Designing a nanobody against signal peptidase I

A leucine, set in a strand between a glutamate and an isoleucine, marked the site addressed here on signal peptidase I from Mycoplasmopsis gallopavonis. The binder was a nanobody, a single antibody domain whose framework carries three variable loops, CDR1 to CDR3.

Target sequence: MEPLLKNGAIKLAIKKSNYKKGDFIIFKENDLYLVKMLVAKEGDHLIISNNHLFVNNIDLSHLFQGDFGDDLELIIPQKQAFVLGVNLNFSYDSRNFGLIELSRIESCIIL

Starting nanobody: EVQLVESGGGLVQAGGSLRLSCVASGIIIEDHVLAWYRQPPGNERDWVATIQEDITFYADSVKGRFTVSRDNAKNTLYLQMNSLEPEDTATYYCWDANRRIWGQGTLVTVSS

A model of the two together, with the target as the first chain:
């Protein structure tokens, strides 16, 4: 178990062999560490429509704050993930940079 | 060097048609998730269509009028735009979600 300090609070993170939807995963993007929620991974059907998020026909919009932005529909390819920040209006995430490879996930936060 | 280059934009009258191309170089796009977006003047980008393998998805505003396709032998993504309306005026971008890259855009202007 690896400690992580963030926003004046101590957060603990763990490396896993298999990260699950709903995990707050840690990965490196453009030399910065980002913390995002894993919302969809290989095989999942993702729909953003009219400020709602559906993954495999389950409405997950309530987990987020703000505006999802543009509509989007795709099926997540093998070994890939789609990630979002909880505060949508202030998050740089898969809506901007696209898919991330599952192998790029370094750890997830333990709550 | 990896890049996406759009072409085929221009001025067209309402009711007309255009076909946009997005040529990829430095990568093979055959099994990628590819999309078209558009940015109307002074506005945010809007999603238009996604293609992956034989599966396509369309925004409601373009369903029945636009068709996304690709030619894997030419490593090229296409957008066939029919029954164009003035609100279709925008810079059109292609996006490769796997490689996380955008094209530079091609301008489409639809006059009334």
């Amino acid at each position: 178990m690896e400690p992580l300090l963030k926003n004046g609070a101590i957060k603990l993170a763990i490396k896993k062999s298999n990260y699950k939807k709903g995990d707050f995963i840690i990965f490196k993007e453009n030399d910065l560490y980002l913390v995002k929620m894993l919302v969809a991974k290989e095989g999942d059907h993702l729909i953003i429509s009219n400020n709602h998020l559906f993954v495999n026909n389950i409405d997950l919009s309530h987990l987020f704050q703000g505006d999802f932005g543009d509509d989007l529909e795709l099926i997540i390819p093998q070994k890939q993930a789609f990630v979002l920040g909880v505060n949508l209006n202030f998050s740089y995430d898969s809506r901007n940079f696209g898919l991330i490879e599952l192998s790029r996930i370094e750890s997830c936060i333990i709550l | 060097e990896v890049q996406l280059v759009e072409s085929g934009g221009g001025l067209v009258q309402a009711g007309g048609s255009l076909r946009l191309s997005c040529v990829a170089s430095g990568i093979i796009i055959e099994d990628h998730v590819l999309a078209w977006y558009r940015q109307p003047p002074g506005n945010e980008r809007d999603w238009v269509a996604t293609i992956q393998e034989d599966i396509t998805f369309y925004a409601d505003s373009v369903k029945g009028r636009f068709t996304v396709s690709r030619d894997n032998a030419k490593n090229t993504l296409y957008l066939q735009m029919n029954s164009l309306e003035p609100e279709d005026t925008a810079t059109y971008y292609c996006w490769d979600a796997n490689r996380r890259i955008w094209g530079q855009g091609t301008l489409v202007t639809v006059s009334s």

Residues are numbered sequentially along each chain, not by an antibody scheme. All structures and binding outcomes were computational estimates, and none was measured.

That leucine was target L74, part of a stretch from D70 to I75 that mixed acidic and hydrophobic side chains. Binder V33, W47, T50, Q52 and F57 lay along this stretch, while CDR3 met a second patch, target F97 to L99. Each mutant was made from, and compared with, the best design so far, called the working design.

(1) For the F57T mutant, the predicted strength of binding shrank sharply. Binder F57, in CDR2, had rested against target H45, E73, L74 and I75. Threonine is probably too short to cover that surface as a phenyl ring can, and the mutant could not be placed reliably on the target.

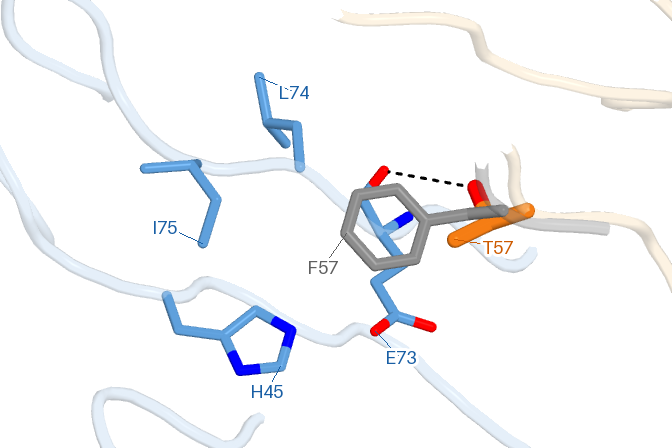
Binder mutation F57T beside target H45, E73, L74 and I75, with the old side chain gray, the new one orange and target residues blue. Only one of the repeated predictions is pictured each time, with dashes for its possible hydrogen bonds; the text counts only contacts that most of the models share.

(2) When A97D and R100D were applied, binding was expected to weaken greatly. In CDR3, A97 had touched target L99 and shared a backbone hydrogen bond with it, while R100 had formed a salt bridge with target E29. No dependable complex emerged. Placing carboxylates beside a leucine and a glutamate could both be costly, but the two effects were not separated.

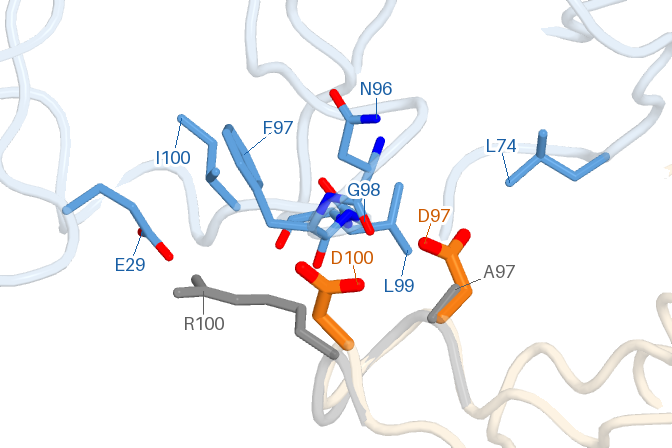
A97D and R100D, laid onto the earlier design's pose, near target E29, L74 and N96 to I100.

(3) E30S with F57T likely made the nanobody a far looser binder than the working design. Binder E30, in CDR1, had no lasting contact with the target. Since F57T alone had already been very costly, the missing ring was a sufficient explanation, and E30S did not make up for it.

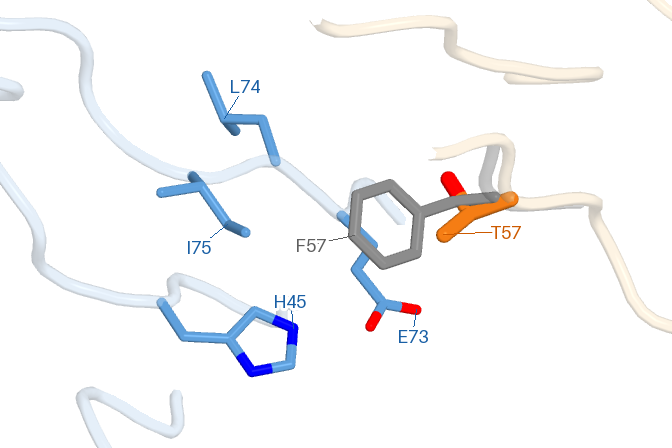
F57T, laid onto the earlier design's pose, with target H45, E73, L74 and I75.

(4) For mutant Q52T, predicted target affinity was much lower. Binder Q52, in CDR2, had lain against target I75 and hydrogen-bonded to its backbone. Threonine can also form hydrogen bonds, but its hydroxyl sits close to the main chain and presumably could not reach that partner.

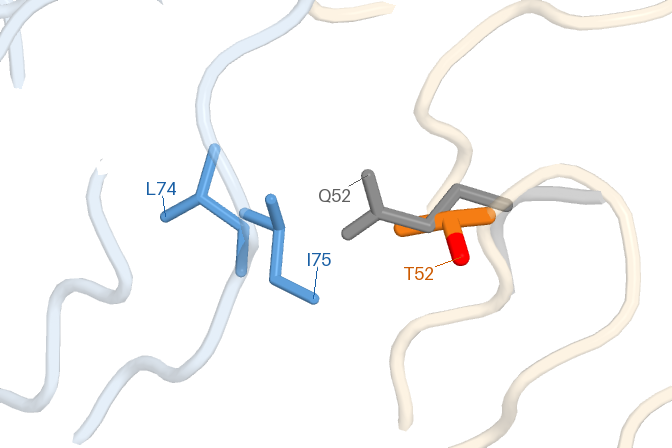
Q52T, laid onto the earlier design's pose, with target L74 and I75.

(5) In the presence of F57N and A97F, modelled binding appeared greatly diminished. The pair removed the ring lying across the target strand and put a bulky one where alanine had met target L99. Losing F57 may have been enough to unsettle the complex, so the mutant said little about A97F itself.

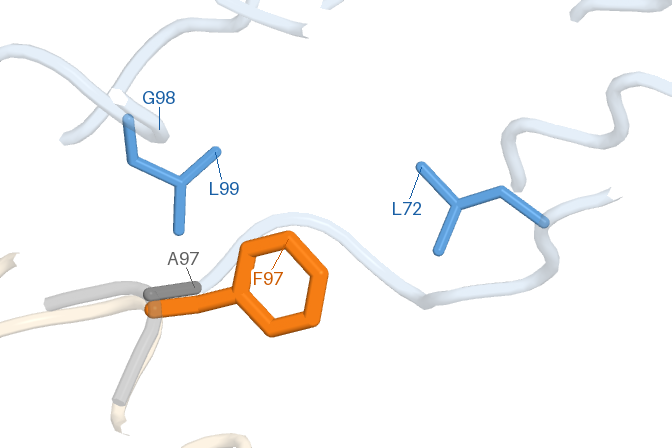
A97F with target L72, G98 and L99.

(6) In the mutant carrying L34I and N98S, the computed interaction with the target was strengthened. Binder N98, in CDR3, had only grazed target P77 and L99, whereas serine hydrogen-bonded to target Q80. Framework R45 also gained a salt bridge with target D70. Position 34, in CDR1, made no consistent contact before or after. The new polar contacts plausibly helped, though this comparison could not assign credit to either mutation. Both entered the working design.

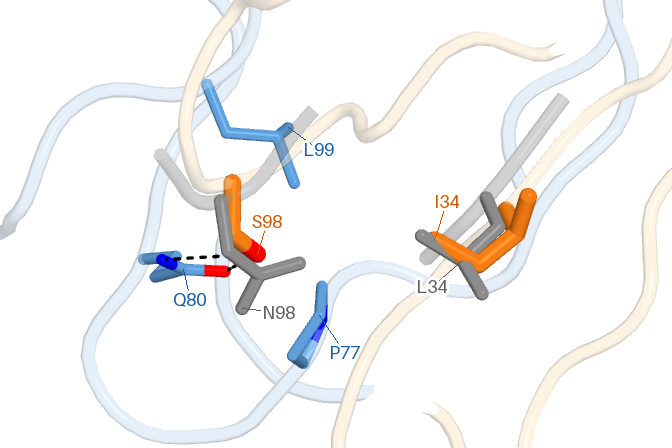
N98S and L34I, shown with target P77, Q80 and L99.

(7) For the I55A mutant, the predicted strength of binding grew. This CDR2 position only brushed target I75, whether it held isoleucine or the smaller alanine, so the contacts did not explain the gain. I55A was carried forward.

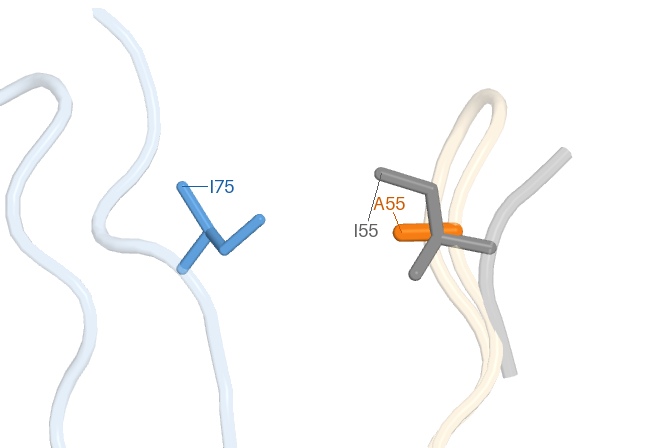
I55A beside target I75.

(8) When F57V was applied, binding was expected to weaken severely. Valine kept the position hydrophobic, yet no credible bound arrangement was found. A small branched side chain probably could not span target H45 and E73 to I75 as the ring had.

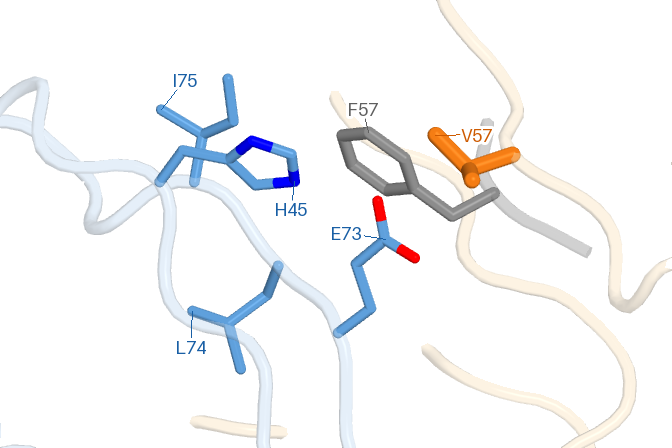
F57V with target H45, E73, L74 and I75.

(9) F57S likely made the nanobody a much looser binder. Serine gave up both the size and the hydrophobic character of phenylalanine, presumably leaving little to lie against target H45 and the neighbouring strand.

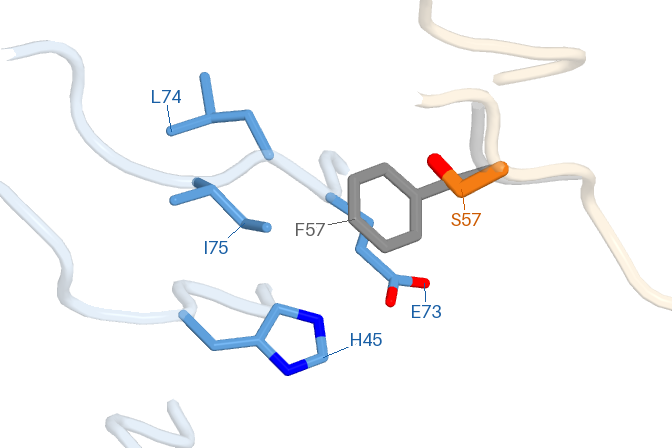
F57S, laid onto the earlier design's pose, with target H45, E73, L74 and I75.

(10) For mutant T50S, predicted affinity was far lower than for the working design. Binder T50, in CDR2, had hydrogen-bonded to the backbone of target E73. Serine retained the hydroxyl and lacked only a methyl group. That methyl may have supplied packing or held the hydroxyl in position, although the mutant's structure was too uncertain to tell.

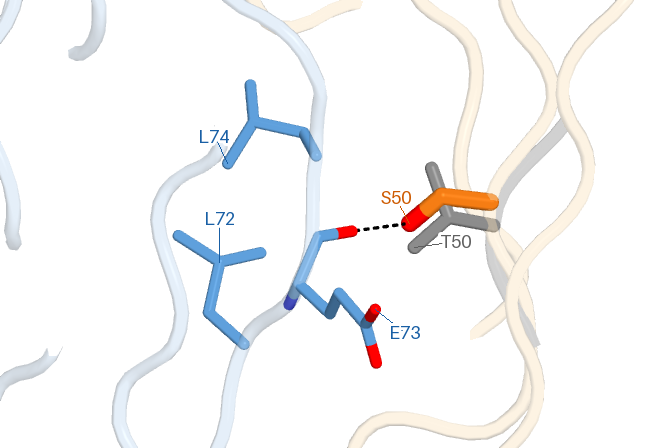
T50S with target L72, E73 and L74.

(11) In the presence of A97Y and S98N, modelled binding appeared enhanced. Where alanine had met only target L99, tyrosine lay against both L74 and L99, joining the two patches. The restored N98 lost the hydrogen bond to target Q80 and merely skimmed P77 and Q80. In the framework, W47 gained a backbone hydrogen bond to target D70, while R45 lost its salt bridge to that residue and acidic D46 came close to it. The added hydrophobic packing plausibly outweighed these costs, and both mutations were kept.

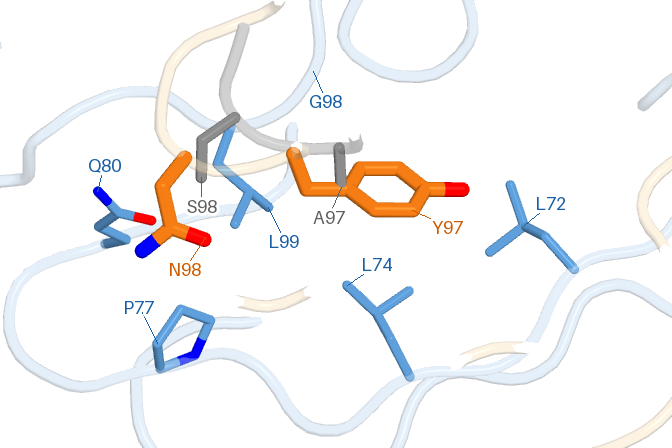
A97Y and S98N with target L72, L74, P77, Q80, G98 and L99.

(12) In the F57I mutant, the computed interaction was greatly weakened. Isoleucine is larger than valine and strongly hydrophobic, but it too gave no trustworthy complex. The surface from target H45 to the E73–I75 strand seemed to suit a flat ring better than a branched chain.

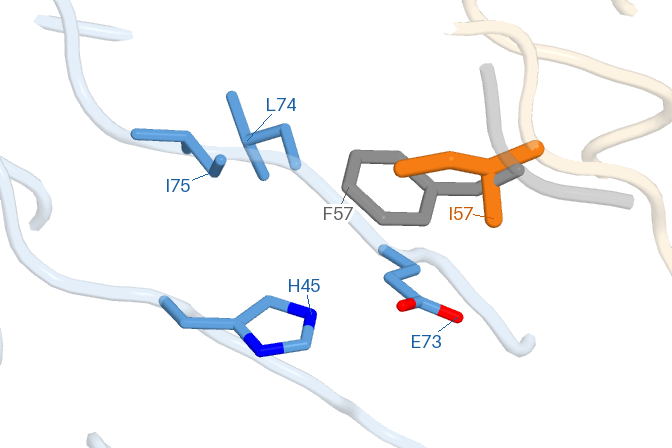
F57I with target H45, E73, L74 and I75.

(13) For the F57L mutant, the predicted strength of binding shrank steeply. Unlike threonine, valine and isoleucine, leucine does not branch at its first side-chain carbon. Such branching therefore could not be the common cause of these losses, and the absence of an aromatic face was the likelier one.

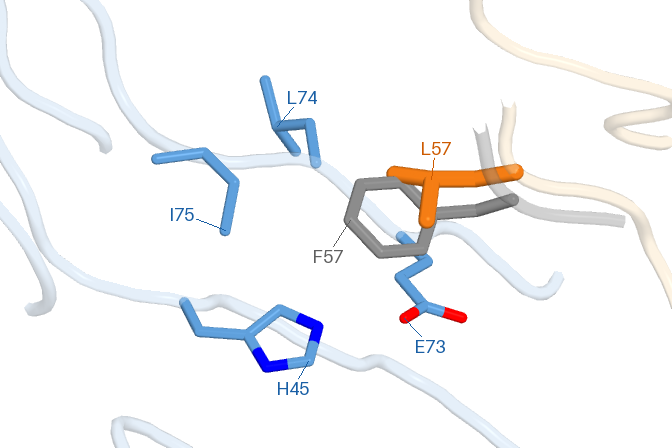
F57L with target H45, E73, L74 and I75.

(14) When F57Y was applied, binding was expected to weaken, though less than with the earlier replacements here. Tyrosine still lay against target H45, E73 and L74, but lost I75, and binder T50 lost its packing against target L74. The ring apparently preserved most of the fit, while the extra hydroxyl may have shifted CDR2. The working design kept F57.

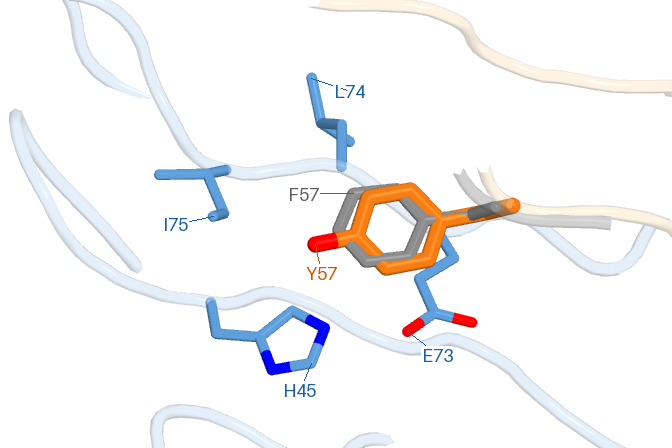
F57Y with target H45, E73, L74 and I75.

(15) Y97N likely made the nanobody a far looser binder. Binder Y97 had bridged target L74 and L99, and the mutant had no well-defined position on the target. Small size alone was an unlikely cause, because alanine had been tolerated. A short polar amide was probably a poor neighbour for two leucines.

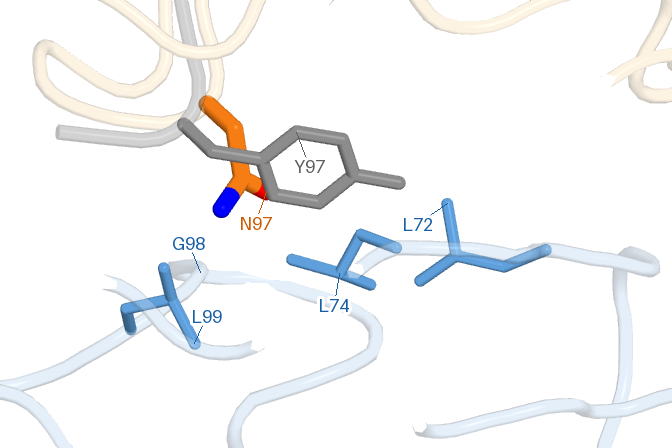
Y97N with target L72, L74, G98 and L99.

(16) For the mutant combining F57G and N98V, predicted affinity was much lower. Glycine removed the side chain that had covered the target strand, while valine replaced an asparagine in only faint contact with target P77 and Q80. The earlier mutants made F57G the likelier cause, but N98V was not tested alone.

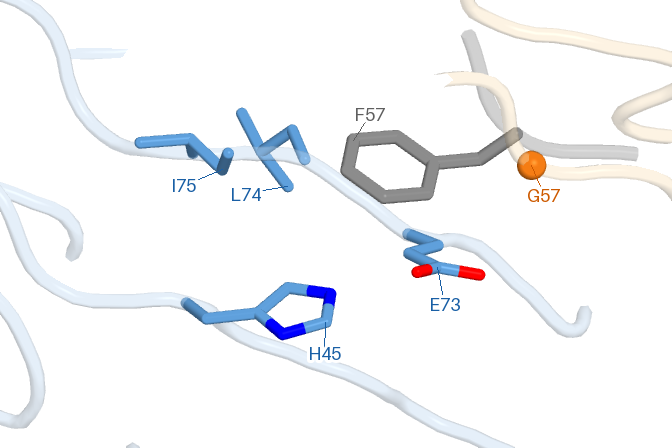
F57G with target H45, E73, L74 and I75.

(17) In the presence of F57Y and Y97L, modelled binding appeared severely diminished. F57Y alone had cost less and still given a defined complex, which this pair did not. At least alongside Y57, leucine therefore seemed unable to replace the long, flat tyrosine between target L74 and L99.

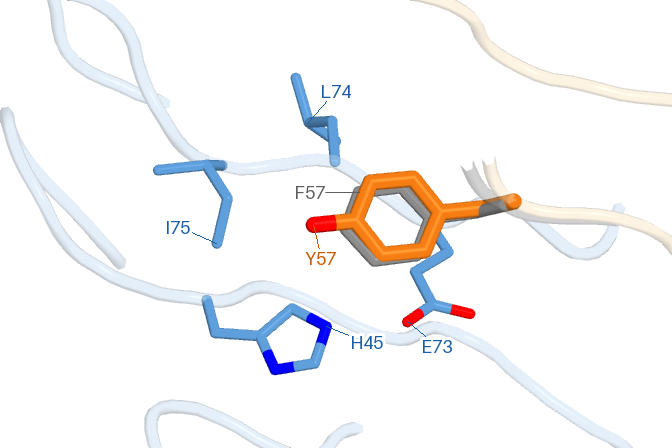
F57Y, from the double mutant, with target H45, E73, L74 and I75.

(18) In the N98S mutant, the computed interaction was strengthened. Serine again exchanged the glancing contacts of asparagine for a hydrogen bond to target Q80, this time as the only mutation, and it was kept. The result also implied that A97Y had driven the gain in mutant 11, despite the accompanying S98N.

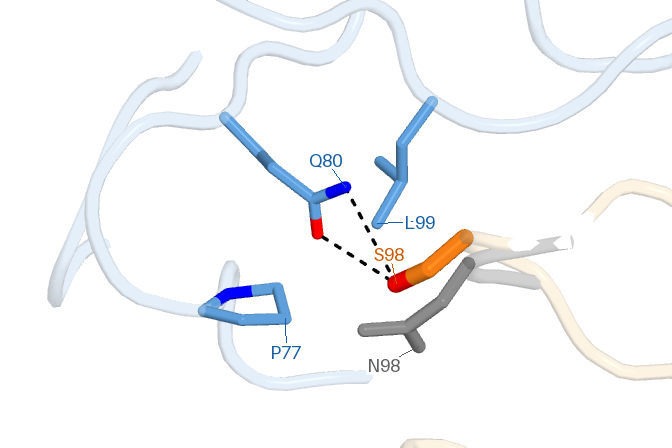
N98S with target P77, Q80 and L99.

(19) For the Q52V mutant, the predicted strength of binding shrank drastically. Valine's side chain could not make the hydrogen bond that glutamine had formed with the backbone of target I75. Together with Q52T, this suggested that the position needed both length and a polar tip.

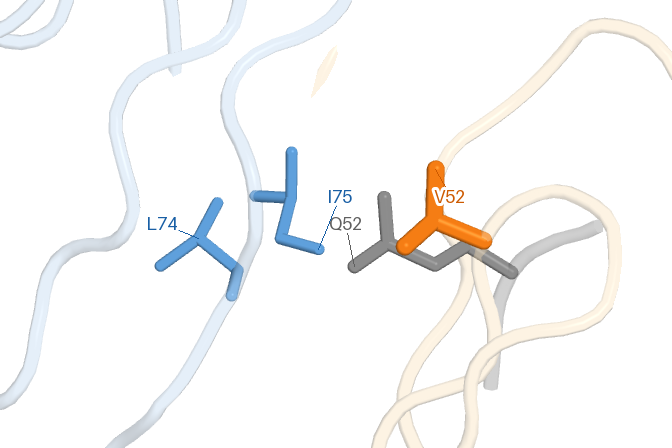
Q52V with target L74 and I75.

The best design overall was mutant 18, which carried L34I, I55A, A97Y and N98S. It was predicted to bind far better than the starting nanobody, and its interface was modelled with confidence.

Final nanobody: EVQLVESGGGLVQAGGSLRLSCVASGIIIEDHVIAWYRQPPGNERDWVATIQEDATFYADSVKGRFTVSRDNAKNTLYLQMNSLEPEDTATYYCWDYSRRIWGQGTLVTVSS

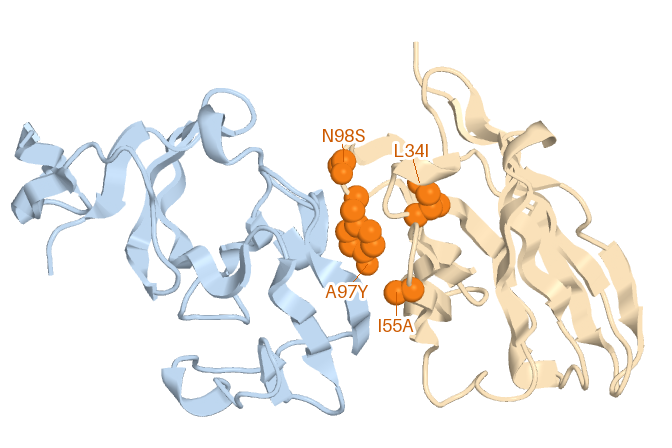
The whole final complex, with the target pale blue, the binder pale orange and the side chains that differ from the start as orange spheres.

Along the target strand, the predictions favored three CDR2 side chains: a phenyl ring at 57 to cover target H45 and E73 to I75, a threonine at 50 to bond to the E73 backbone and touch L74, and a long, polar glutamine at 52 to reach the I75 backbone. Binder V33, W47 and W95 added packing, but their importance was not tested.

In CDR3, the predictions favored tyrosine at 97, spanning target L74 and L99, and serine at 98, hydrogen-bonded to target Q80. In the final model, Y97 also shared a backbone hydrogen bond with target L99, and binder R100 kept its salt bridge with target E29, although that arginine was never mutated alone. At the edge of the interface, alanine was preferred to isoleucine at binder position 55, while the contribution of L34I remained unknown.

The changes to avoid in the binder, by these predictions, were any nonaromatic residue at 57 and, less severely, tyrosine there, shorter side chains at 50 or 52, and a short polar residue at 97. Shape and reach seemed to matter as much as chemical class, since even one missing methyl or one added hydroxyl lowered predicted binding.